Antibody replacements against a Roseimicrobium DUF5069 protein

The target was a DUF5069 domain-containing protein from Roseimicrobium sp. ORNL1. Its site spanned helices and loops carrying glutamates, histidines and several hydrophobic side chains.

Target sequence: MNPPQRSPREKVGGLFYFGRMLDKIRVHQRGELPEEYHPNFGLAIGMDGRMCSYLGVAFAEVCTRVQQGGTDEEILAWCCEHSGFQLTEERVYIWNEFARKVGWNDLPGRFLRRVKAEDGLADRDDLVTAFEIIDFREGRAK

Starting antibody Fv: VH: EVQLVQSGAEVKKPGASVKVSCKASGYTFTNDYIHWVRQAPGQGLEWMGRIKGKNGATNYAQKFQGRVTMTRDTSISTAYMELSRLRSDDTAVYYCARYSLLYWGQGTLVTVSS VL: QSVLTQPPSVSEAPRQRVTISCSGSSSNFEDSNVHWYQQLPGKAPKLLIYYNAIRAAGVSDRFSGSKSGTSASLAISGLQSEDEADYYCAAEDLITSRWVFGGGTKLTVL

Computed backbone of the complex, before any changes:
């Protein structure tokens, strides 16, 4: 079964996760996002919240901008212009290294362990980060 | 268009059980939970529990543990809430809801009187 | 056992602004998104604001929501007599996956 949103590892403007966040917003606005994804939707300490905080935008503002349409690149450019955020190679690197490690010995890991338990994956000690868990659950894991 | 249509009002005596139905249309029933929320006359909203459409997994509010049973029939996209050992303070409007409580049914009045 | 506390009532004059608060009793509330509902007499609850600050379709921009830490707020500007209703906040406890409603706030427009 194909998930409605892309892998968090797919990049937009070099950034992990941003494209997945936009997919989740689009799917949610259609009323089609499976409810198991709703606890993380726009959650301040989740990836949506961290992505928005890093870019200096509010999640609700991004939702409004997405509703107006446009490409991923146009929406990213809008985020950067709206907040005055300069998307440099250094800032992309910092975000990407943070994003790929979320769930490892941190606050989001608390929530991810609950999700794993509900899915019968409590024994999978090899699935630690959000990216690992998401891609496994959505059938993209190697 | 998403719709949640509930069964009609019921009158019960103390000690009986009631089973309220919630028929869903306009979305993929198996993607979501059906939540149940009640409201006693003049009182606030009270979450009772939820059931996952796909696999029937339930999570009940602690207050109703042991008295509530939630089930569903995926072939007719219908969820059910059964409340047993009814008391007069179970008189309430019972709502079903989906999509993290963003969509609500019309409500079902259950009156428990001696 | 999360509890969401709302003032029992608020009142304000027409065309003025009012704020309704929603406060959590535990640290789980800091991490949760808050939804807001309007309930007119004899009607089912109607969604106003979801995920703290997103307005539901068809809801006037006079309604806005915000959240900071354990406190969430619903603001209504340009008060009108048809805004008289009960208002509820709700959140999911992320650890237990159980939902909690606030006790409700009756708004009177005087």
């Amino acid at each position: 079964m194909n998930p409605p949103q892309r892998s968090p590892r797919e990049k937009v403007g070099g950034l992990f996760y941003f494209g997945r966040m936009l997919d989740k917003i689009r799917v949610h606005q259609r009323g089609e996002l499976p409810e198991e994804y709703h606890p993380n939707f726009g959650l301040a300490i989740g990836m949506d919240g961290r992505m928005c905080s890093y870019l200096g935008v509010a999640f609700a503002e991004v939702c409004t901008r997405v509703q107006q349409g446009g490409t991923d690149e146009e929406i990213l450019a809008w985020c950067c212009e709206h907040s005055g955020f300069q998307l440099t190679e250094e800032r992309v690197y910092i975000w990407n290294e943070f994003a790929r490690k979320v769930g490892w010995n941190d606050l989001p890991g608390r929530f991810l362990r609950r999700v794993k338990a509900e899915d019968g994956l409590a024994d999978r000690d090899d699935l630690v980060t959000a990216f690992e868990i998401i891609d496994f659950r959505e059938g993209r894991a190697k | 268009e998403v719709q949640l249509v509930q069964s009609g009002a019921e009158v019960k005596k103390p000690g009986a059980s009631v089973k309220v139905s919630c028929k869903a249309s306009g979305y993929t029933f198996t993607n979501d939970y059906i939540h149940w929320v009640r409201q006693a006359p003049g009182q606030g909203l009270e979450w009772m529990g939820r059931i996952k459409g796909k696999n029937g997994a339930t999570n009940y509010a602690q207050k109703f543990q042991g008295r509530v049973t939630m089930t569903r029939d995926t072939s007719i996209s219908t969820a059910y809430m059964e409340l047993s050992r009814l008391r007069s303070d179970d008189t309430a409007v019972y709502y079903c809801a989906r999509y993290s409580l963003l969509y609500w049914g019309q409500g079902t009045l259950v009156t428990v009187s001696s | 056992q999360s509890v969401l506390t709302q003032p029992p009532s608020v009142s304000e004059a027409p065309r003025q602004r009012v704020t309704i608060s929603c406060s959590g009793s535990s640290s789980n509330f800091e991490d949760s998104n808050v939804h807001w509902y309007q309930q007119l007499p004899g009607k089912a609850p109607k969604l106003l604001i979801y995920y703290n600050a997103i307005r539901a379709a068809g809801v006037s921009d006079r309604f806005s929501g915000s959240k900071s830490g354990t406190s969430a707020s619903l603001a209504i500007s340009g008060l009108q007599s048809e805004d008289e209703a009960d208002y509820y906040c709700a959140a999911e406890d992320l650890i237990t996956s159980r939902w909690v409603f606030g006790g409700g706030t009756k708004l009177t427009v005087l």

All structures and binding effects described here were computed, not measured. H: and L: mark the antibody's heavy and light chains, each numbered sequentially, and unprefixed residues belong to the target. Each candidate was compared with the parent sequence, meaning the best design up to that point.

The first candidate was H:Tyr99His, in CDR-H3. The tyrosine lay against His28, Gly31 and His38, hydrogen-bonded to the backbone of His28, Glu32 and Leu33, and bonded to Glu35 through its own backbone. Predicted binding was reduced. Histidine kept the packing and bonded to His38 but lost the original hydrogen bonds, probably in part because of its shorter reach.

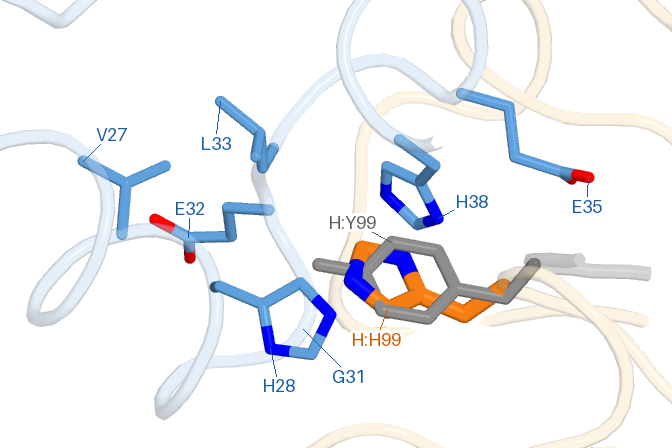
H:Tyr99His near His28, Gly31 and His38, with the old side chain gray, the new one orange and target residues blue. Each close-up shows one of several predicted models, with close polar atoms joined by dashes; the text follows the consensus of the predictions, so the two can differ.

H:Tyr99Ser removed the ring that rested on His28, Gly31 and His38. This candidate was predicted to bind more weakly. Serine only grazed Glu35 and His38, and the antibody shifted, losing contacts as far away as Phe41 and Ile45. The ring may therefore have helped set the binding orientation.

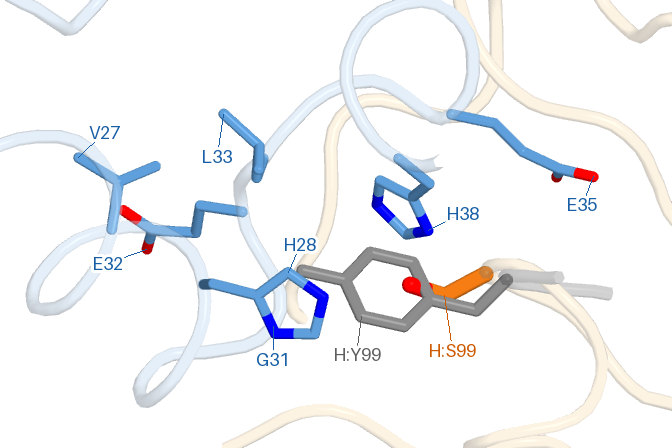
H:Tyr99Ser with His28, Glu35 and His38.

Next door, H:Ser100Arg replaced a small residue that hydrogen-bonded to His38 and, through its backbone, to Glu35. The modelled interface deteriorated sharply, and no reliable binding arrangement emerged. Arginine might seem suited to a nearby glutamate, but it probably lacked room here.

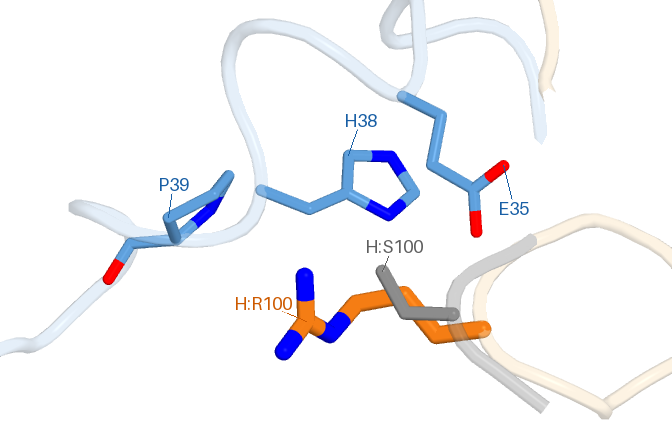
H:Ser100Arg beside Glu35, His38 and Pro39.

H:Arg98Glu reversed the charge of a CDR-H3 residue that only brushed Gly31 and Glu35. It was expected to hurt badly, and the antibody could not be placed with confidence. Repulsion from the target's glutamates was one possible cause, and loss of support at the base of the loop was another.

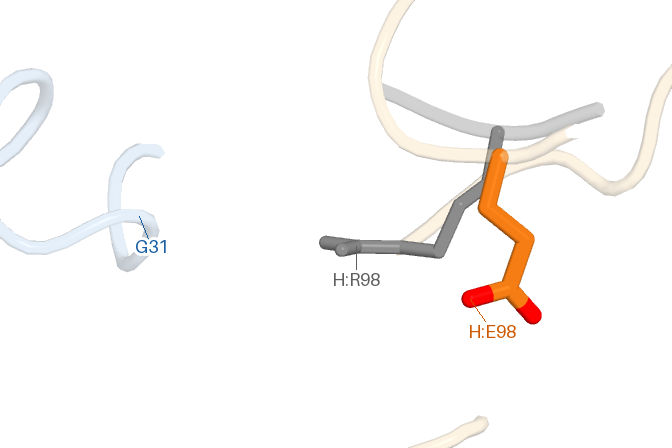
H:Arg98Glu with Gly31.

H:Tyr99Val put a short, branched hydrophobic group where tyrosine had reached the backbone of His28, Glu32 and Leu33. Predicted binding fell steeply, leaving no dependable structure to inspect. Valine offered neither ring nor hydroxyl, and since serine had cost less, branching near the backbone may have added strain.

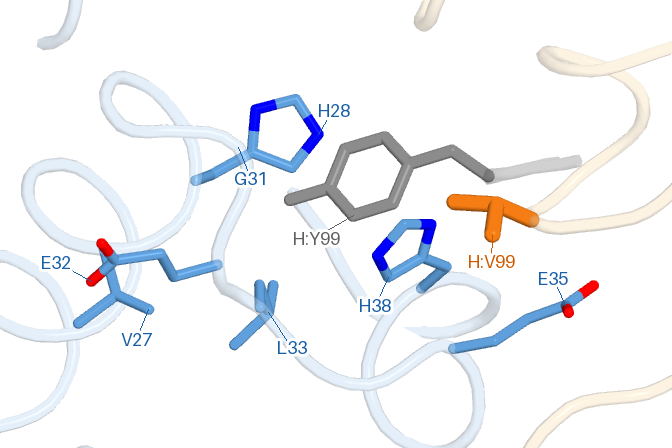
H:Tyr99Val among His28, Glu32 and Leu33.

In CDR-L2, L:Ile54Phe enlarged a side chain nestled against Phe59, Ala60 and Cys63. The replacement was predicted to destabilize the complex. Phenylalanine retained only Cys63, and L:Tyr50 lost contact with His28. This hydrophobic patch apparently matched the shape of isoleucine better than a flat ring.

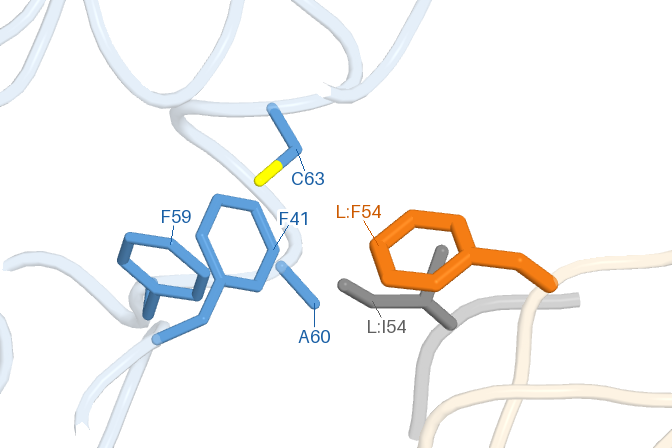
L:Ile54Phe facing Phe59, Ala60 and Cys63.

H:Ser100Tyr kept a hydroxyl but added a ring at the position bonded to Glu35 and His38. Much weaker binding was predicted, with no trustworthy placement on the target. Together with the arginine result, this suggested a space too tight for large side chains.

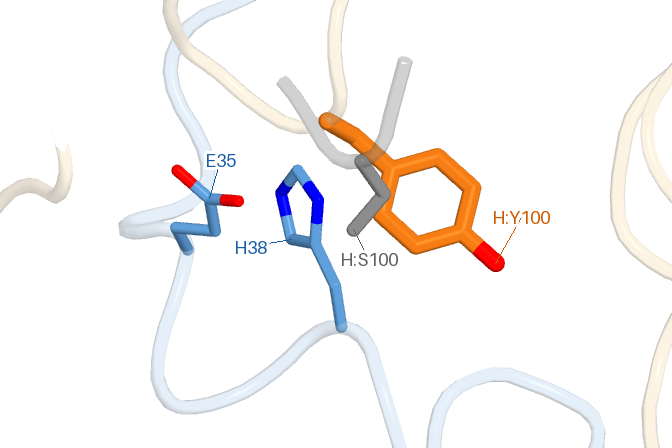
H:Ser100Tyr next to Glu35 and His38.

H:Tyr99Thr exchanged the ring lying on His28, Gly31 and His38 for a small, branched alcohol. The modelled interface deteriorated severely, and its geometry was uncertain. Threonine fared like valine and worse than serine, supporting the idea that this position tolerated beta-branching poorly.

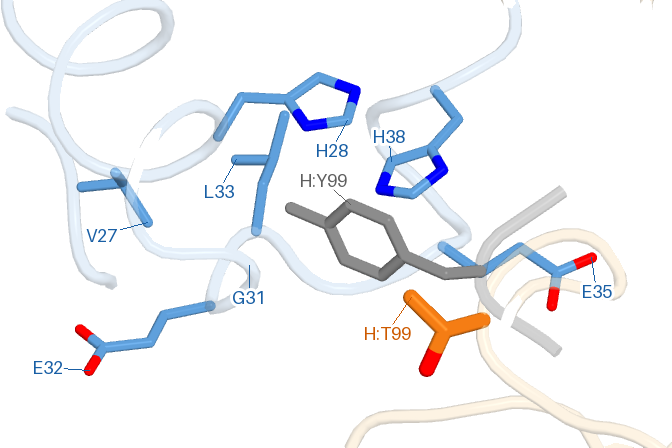
H:Tyr99Thr with His28, Gly31 and His38.

In CDR-L3, L:Glu92Leu replaced an acidic residue that scarcely reached Pro39. This candidate was predicted to bind more tightly and became the parent sequence. Leucine settled against Pro39, whose nonpolar ring was probably a better partner for a hydrocarbon than for a carboxylate, which is costly to shield from water.

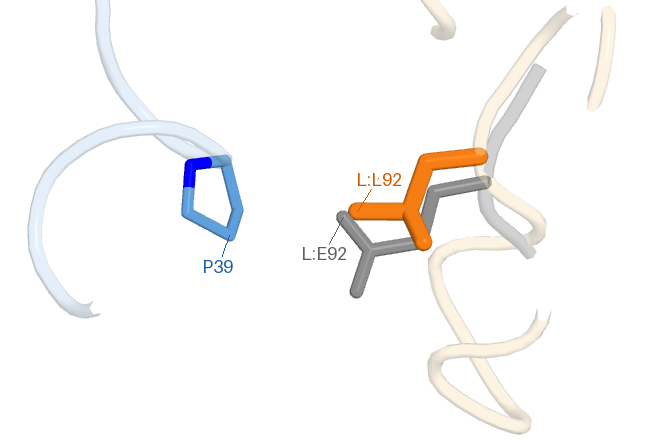
L:Glu92Leu beside Pro39.

On that background, H:Tyr99Phe removed just the hydroxyl from the residue bonded to the backbone of His28, Glu32 and Leu33. Predicted binding was reduced. The ring still fitted against those residues, Gly31 and His38, but the position's hydrogen bonds disappeared, as did the contact between L:Leu92 and Pro39. Packing alone seemed unable to compensate for the hydroxyl.

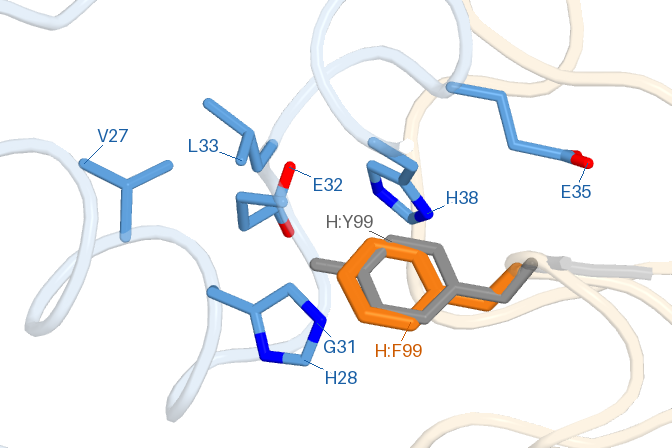
H:Tyr99Phe among His28, Glu32, Leu33 and His38.

H:Tyr99Arg introduced a long, charged hydrogen-bond donor in place of the tyrosine that bonded to the target's backbone and leaned on His28 and Gly31. It was predicted to destabilize the complex greatly. Arginine bonded to the backbone of Gly31, Glu32 and Leu33, but packing with His28 and Gly31 was lost, along with the bond from H:Tyr33 to Glu35. Hydrogen bonds without the ring seemed insufficient, and partly burying a charge may have added to the cost.

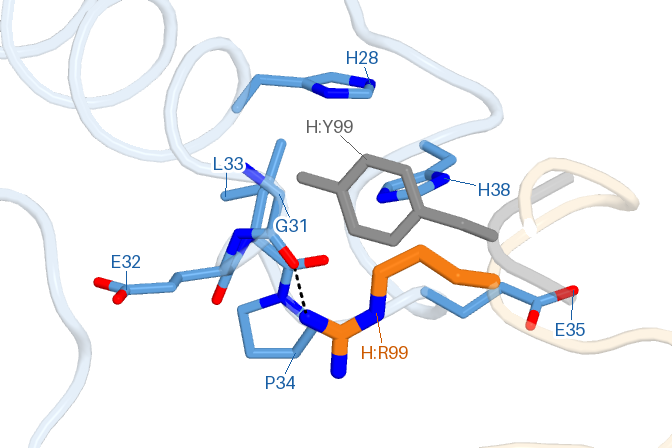
H:Tyr99Arg near Gly31, Glu32 and Leu33.

H:Gly53Ala added a methyl group at a CDR-H2 position with no lasting target contact. The modelled interface improved, and the replacement was carried forward. Alanine also stayed clear of the target, while L:Asn33 gained a hydrogen bond to the Gly42 backbone. Local contacts did not explain the gain, though alanine may have stiffened the loop.

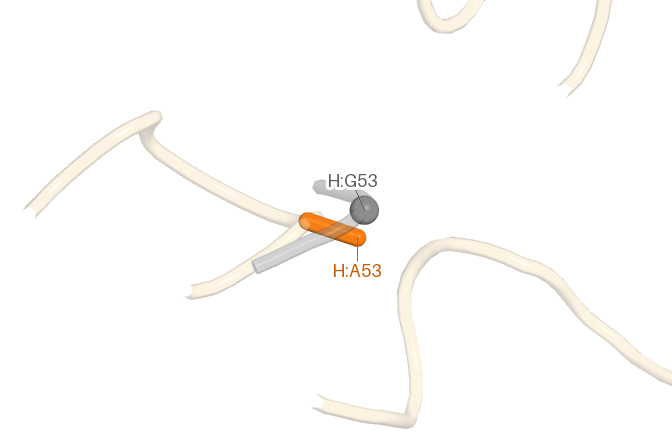
H:Gly53Ala, with no target residue near enough to draw.

L:Asn33Ser shortened the CDR-L1 residue that now bonded to the backbone of Phe41 and Gly42. The change was expected to hurt. Serine made no persistent contact and L:Leu94 lost Leu43, although H:Lys52 gained a salt bridge to Glu36. Asparagine's longer amide side chain was probably needed to span the gap.

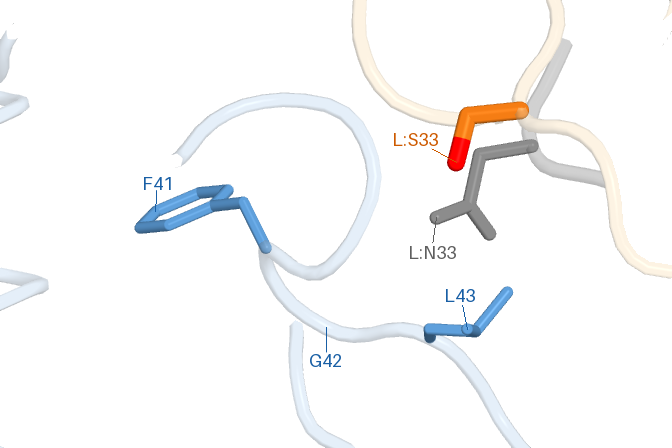
L:Asn33Ser with Phe41, Gly42 and Leu43.

L:Ser97Asp placed a negative charge at a CDR-L3 position that did not consistently touch the target. Predicted binding was essentially unchanged, so the parent sequence was retained. Aspartate found no partner either, which probably explained the neutral result, and the accompanying loss of contact between L:Leu94 and Leu43 had little apparent cost.

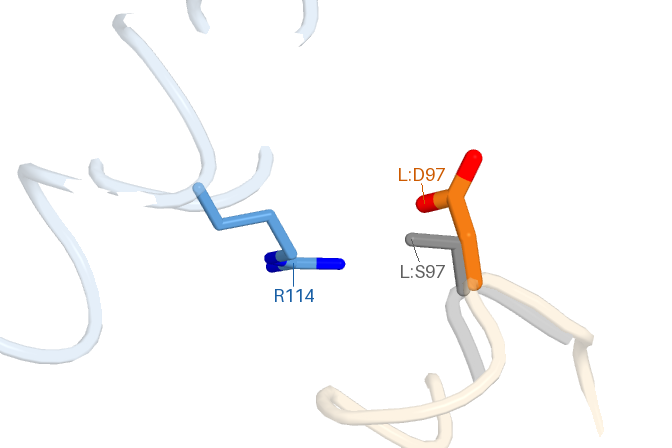
L:Ser97Asp with Arg114.

L:Tyr50Gly removed a framework side chain, just before CDR-L2, that rested against His28. Predicted binding improved, and the replacement was kept. Glycine made no stable contact itself, but neighbouring L:Tyr51 gained packing and a hydrogen bond with His28. H:Asp32 also gained packing against Glu35, while L:Asn33 lost its bond to Gly42. Removing one ring may have let the adjacent one sit better.

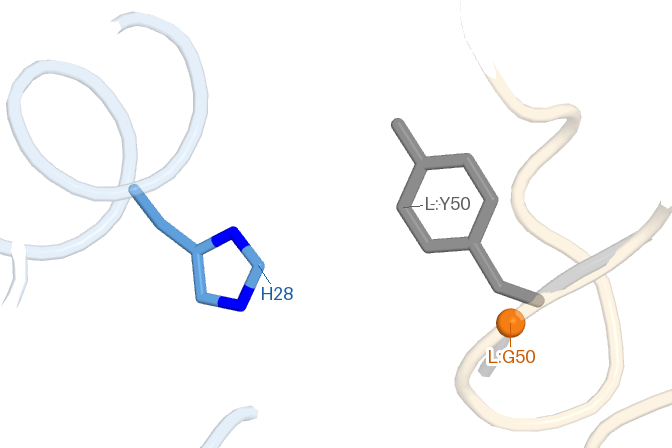
L:Tyr50Gly beside His28.

The best design combined H:Gly53Ala, L:Tyr50Gly and L:Glu92Leu. It was predicted to bind far more tightly than the starting antibody, with a confidently modelled interface.

Final sequence: VH: EVQLVQSGAEVKKPGASVKVSCKASGYTFTNDYIHWVRQAPGQGLEWMGRIKAKNGATNYAQKFQGRVTMTRDTSISTAYMELSRLRSDDTAVYYCARYSLLYWGQGTLVTVSS VL: QSVLTQPPSVSEAPRQRVTISCSGSSSNFEDSNVHWYQQLPGKAPKLLIGYNAIRAAGVSDRFSGSKSGTSASLAISGLQSEDEADYYCAALDLITSRWVFGGGTKLTVL

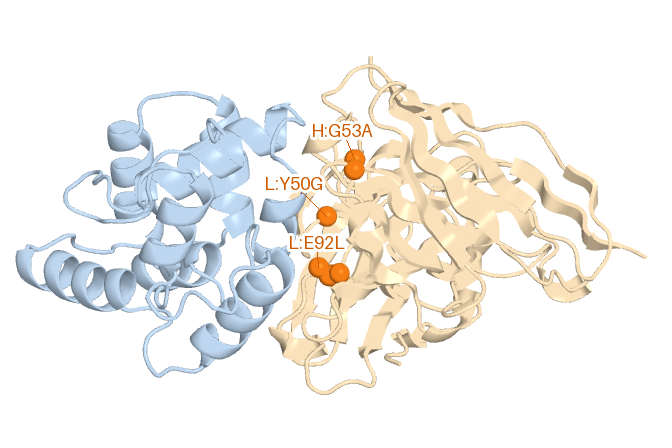
The whole final complex, with the target pale blue, the antibody pale orange and side chains that differ from the start as orange spheres.

Overall, the predictions favored a heavy chain that held Glu35 through H:Asn31, H:Tyr33, H:His35 and CDR-H3. Within that loop, they preferred both ring and hydroxyl at H:Tyr99, a small polar side chain at H:Ser100 beside His38, and arginine over glutamate at H:Arg98. Away from direct contact, H:Ala53 was preferred to glycine.

On the light chain, they favored the amide of L:Asn33 at the Phe41 backbone, aliphatic side chains at L:Ile54 against the Phe59 patch and L:Leu92 against Pro39, and L:Tyr51 on His28 with the small L:Gly50 beside it. They argued against replacing H:Tyr99, especially with valine, threonine or arginine, and against enlarging H:Ser100, shortening L:Asn33 or putting a bulky ring in place of L:Ile54.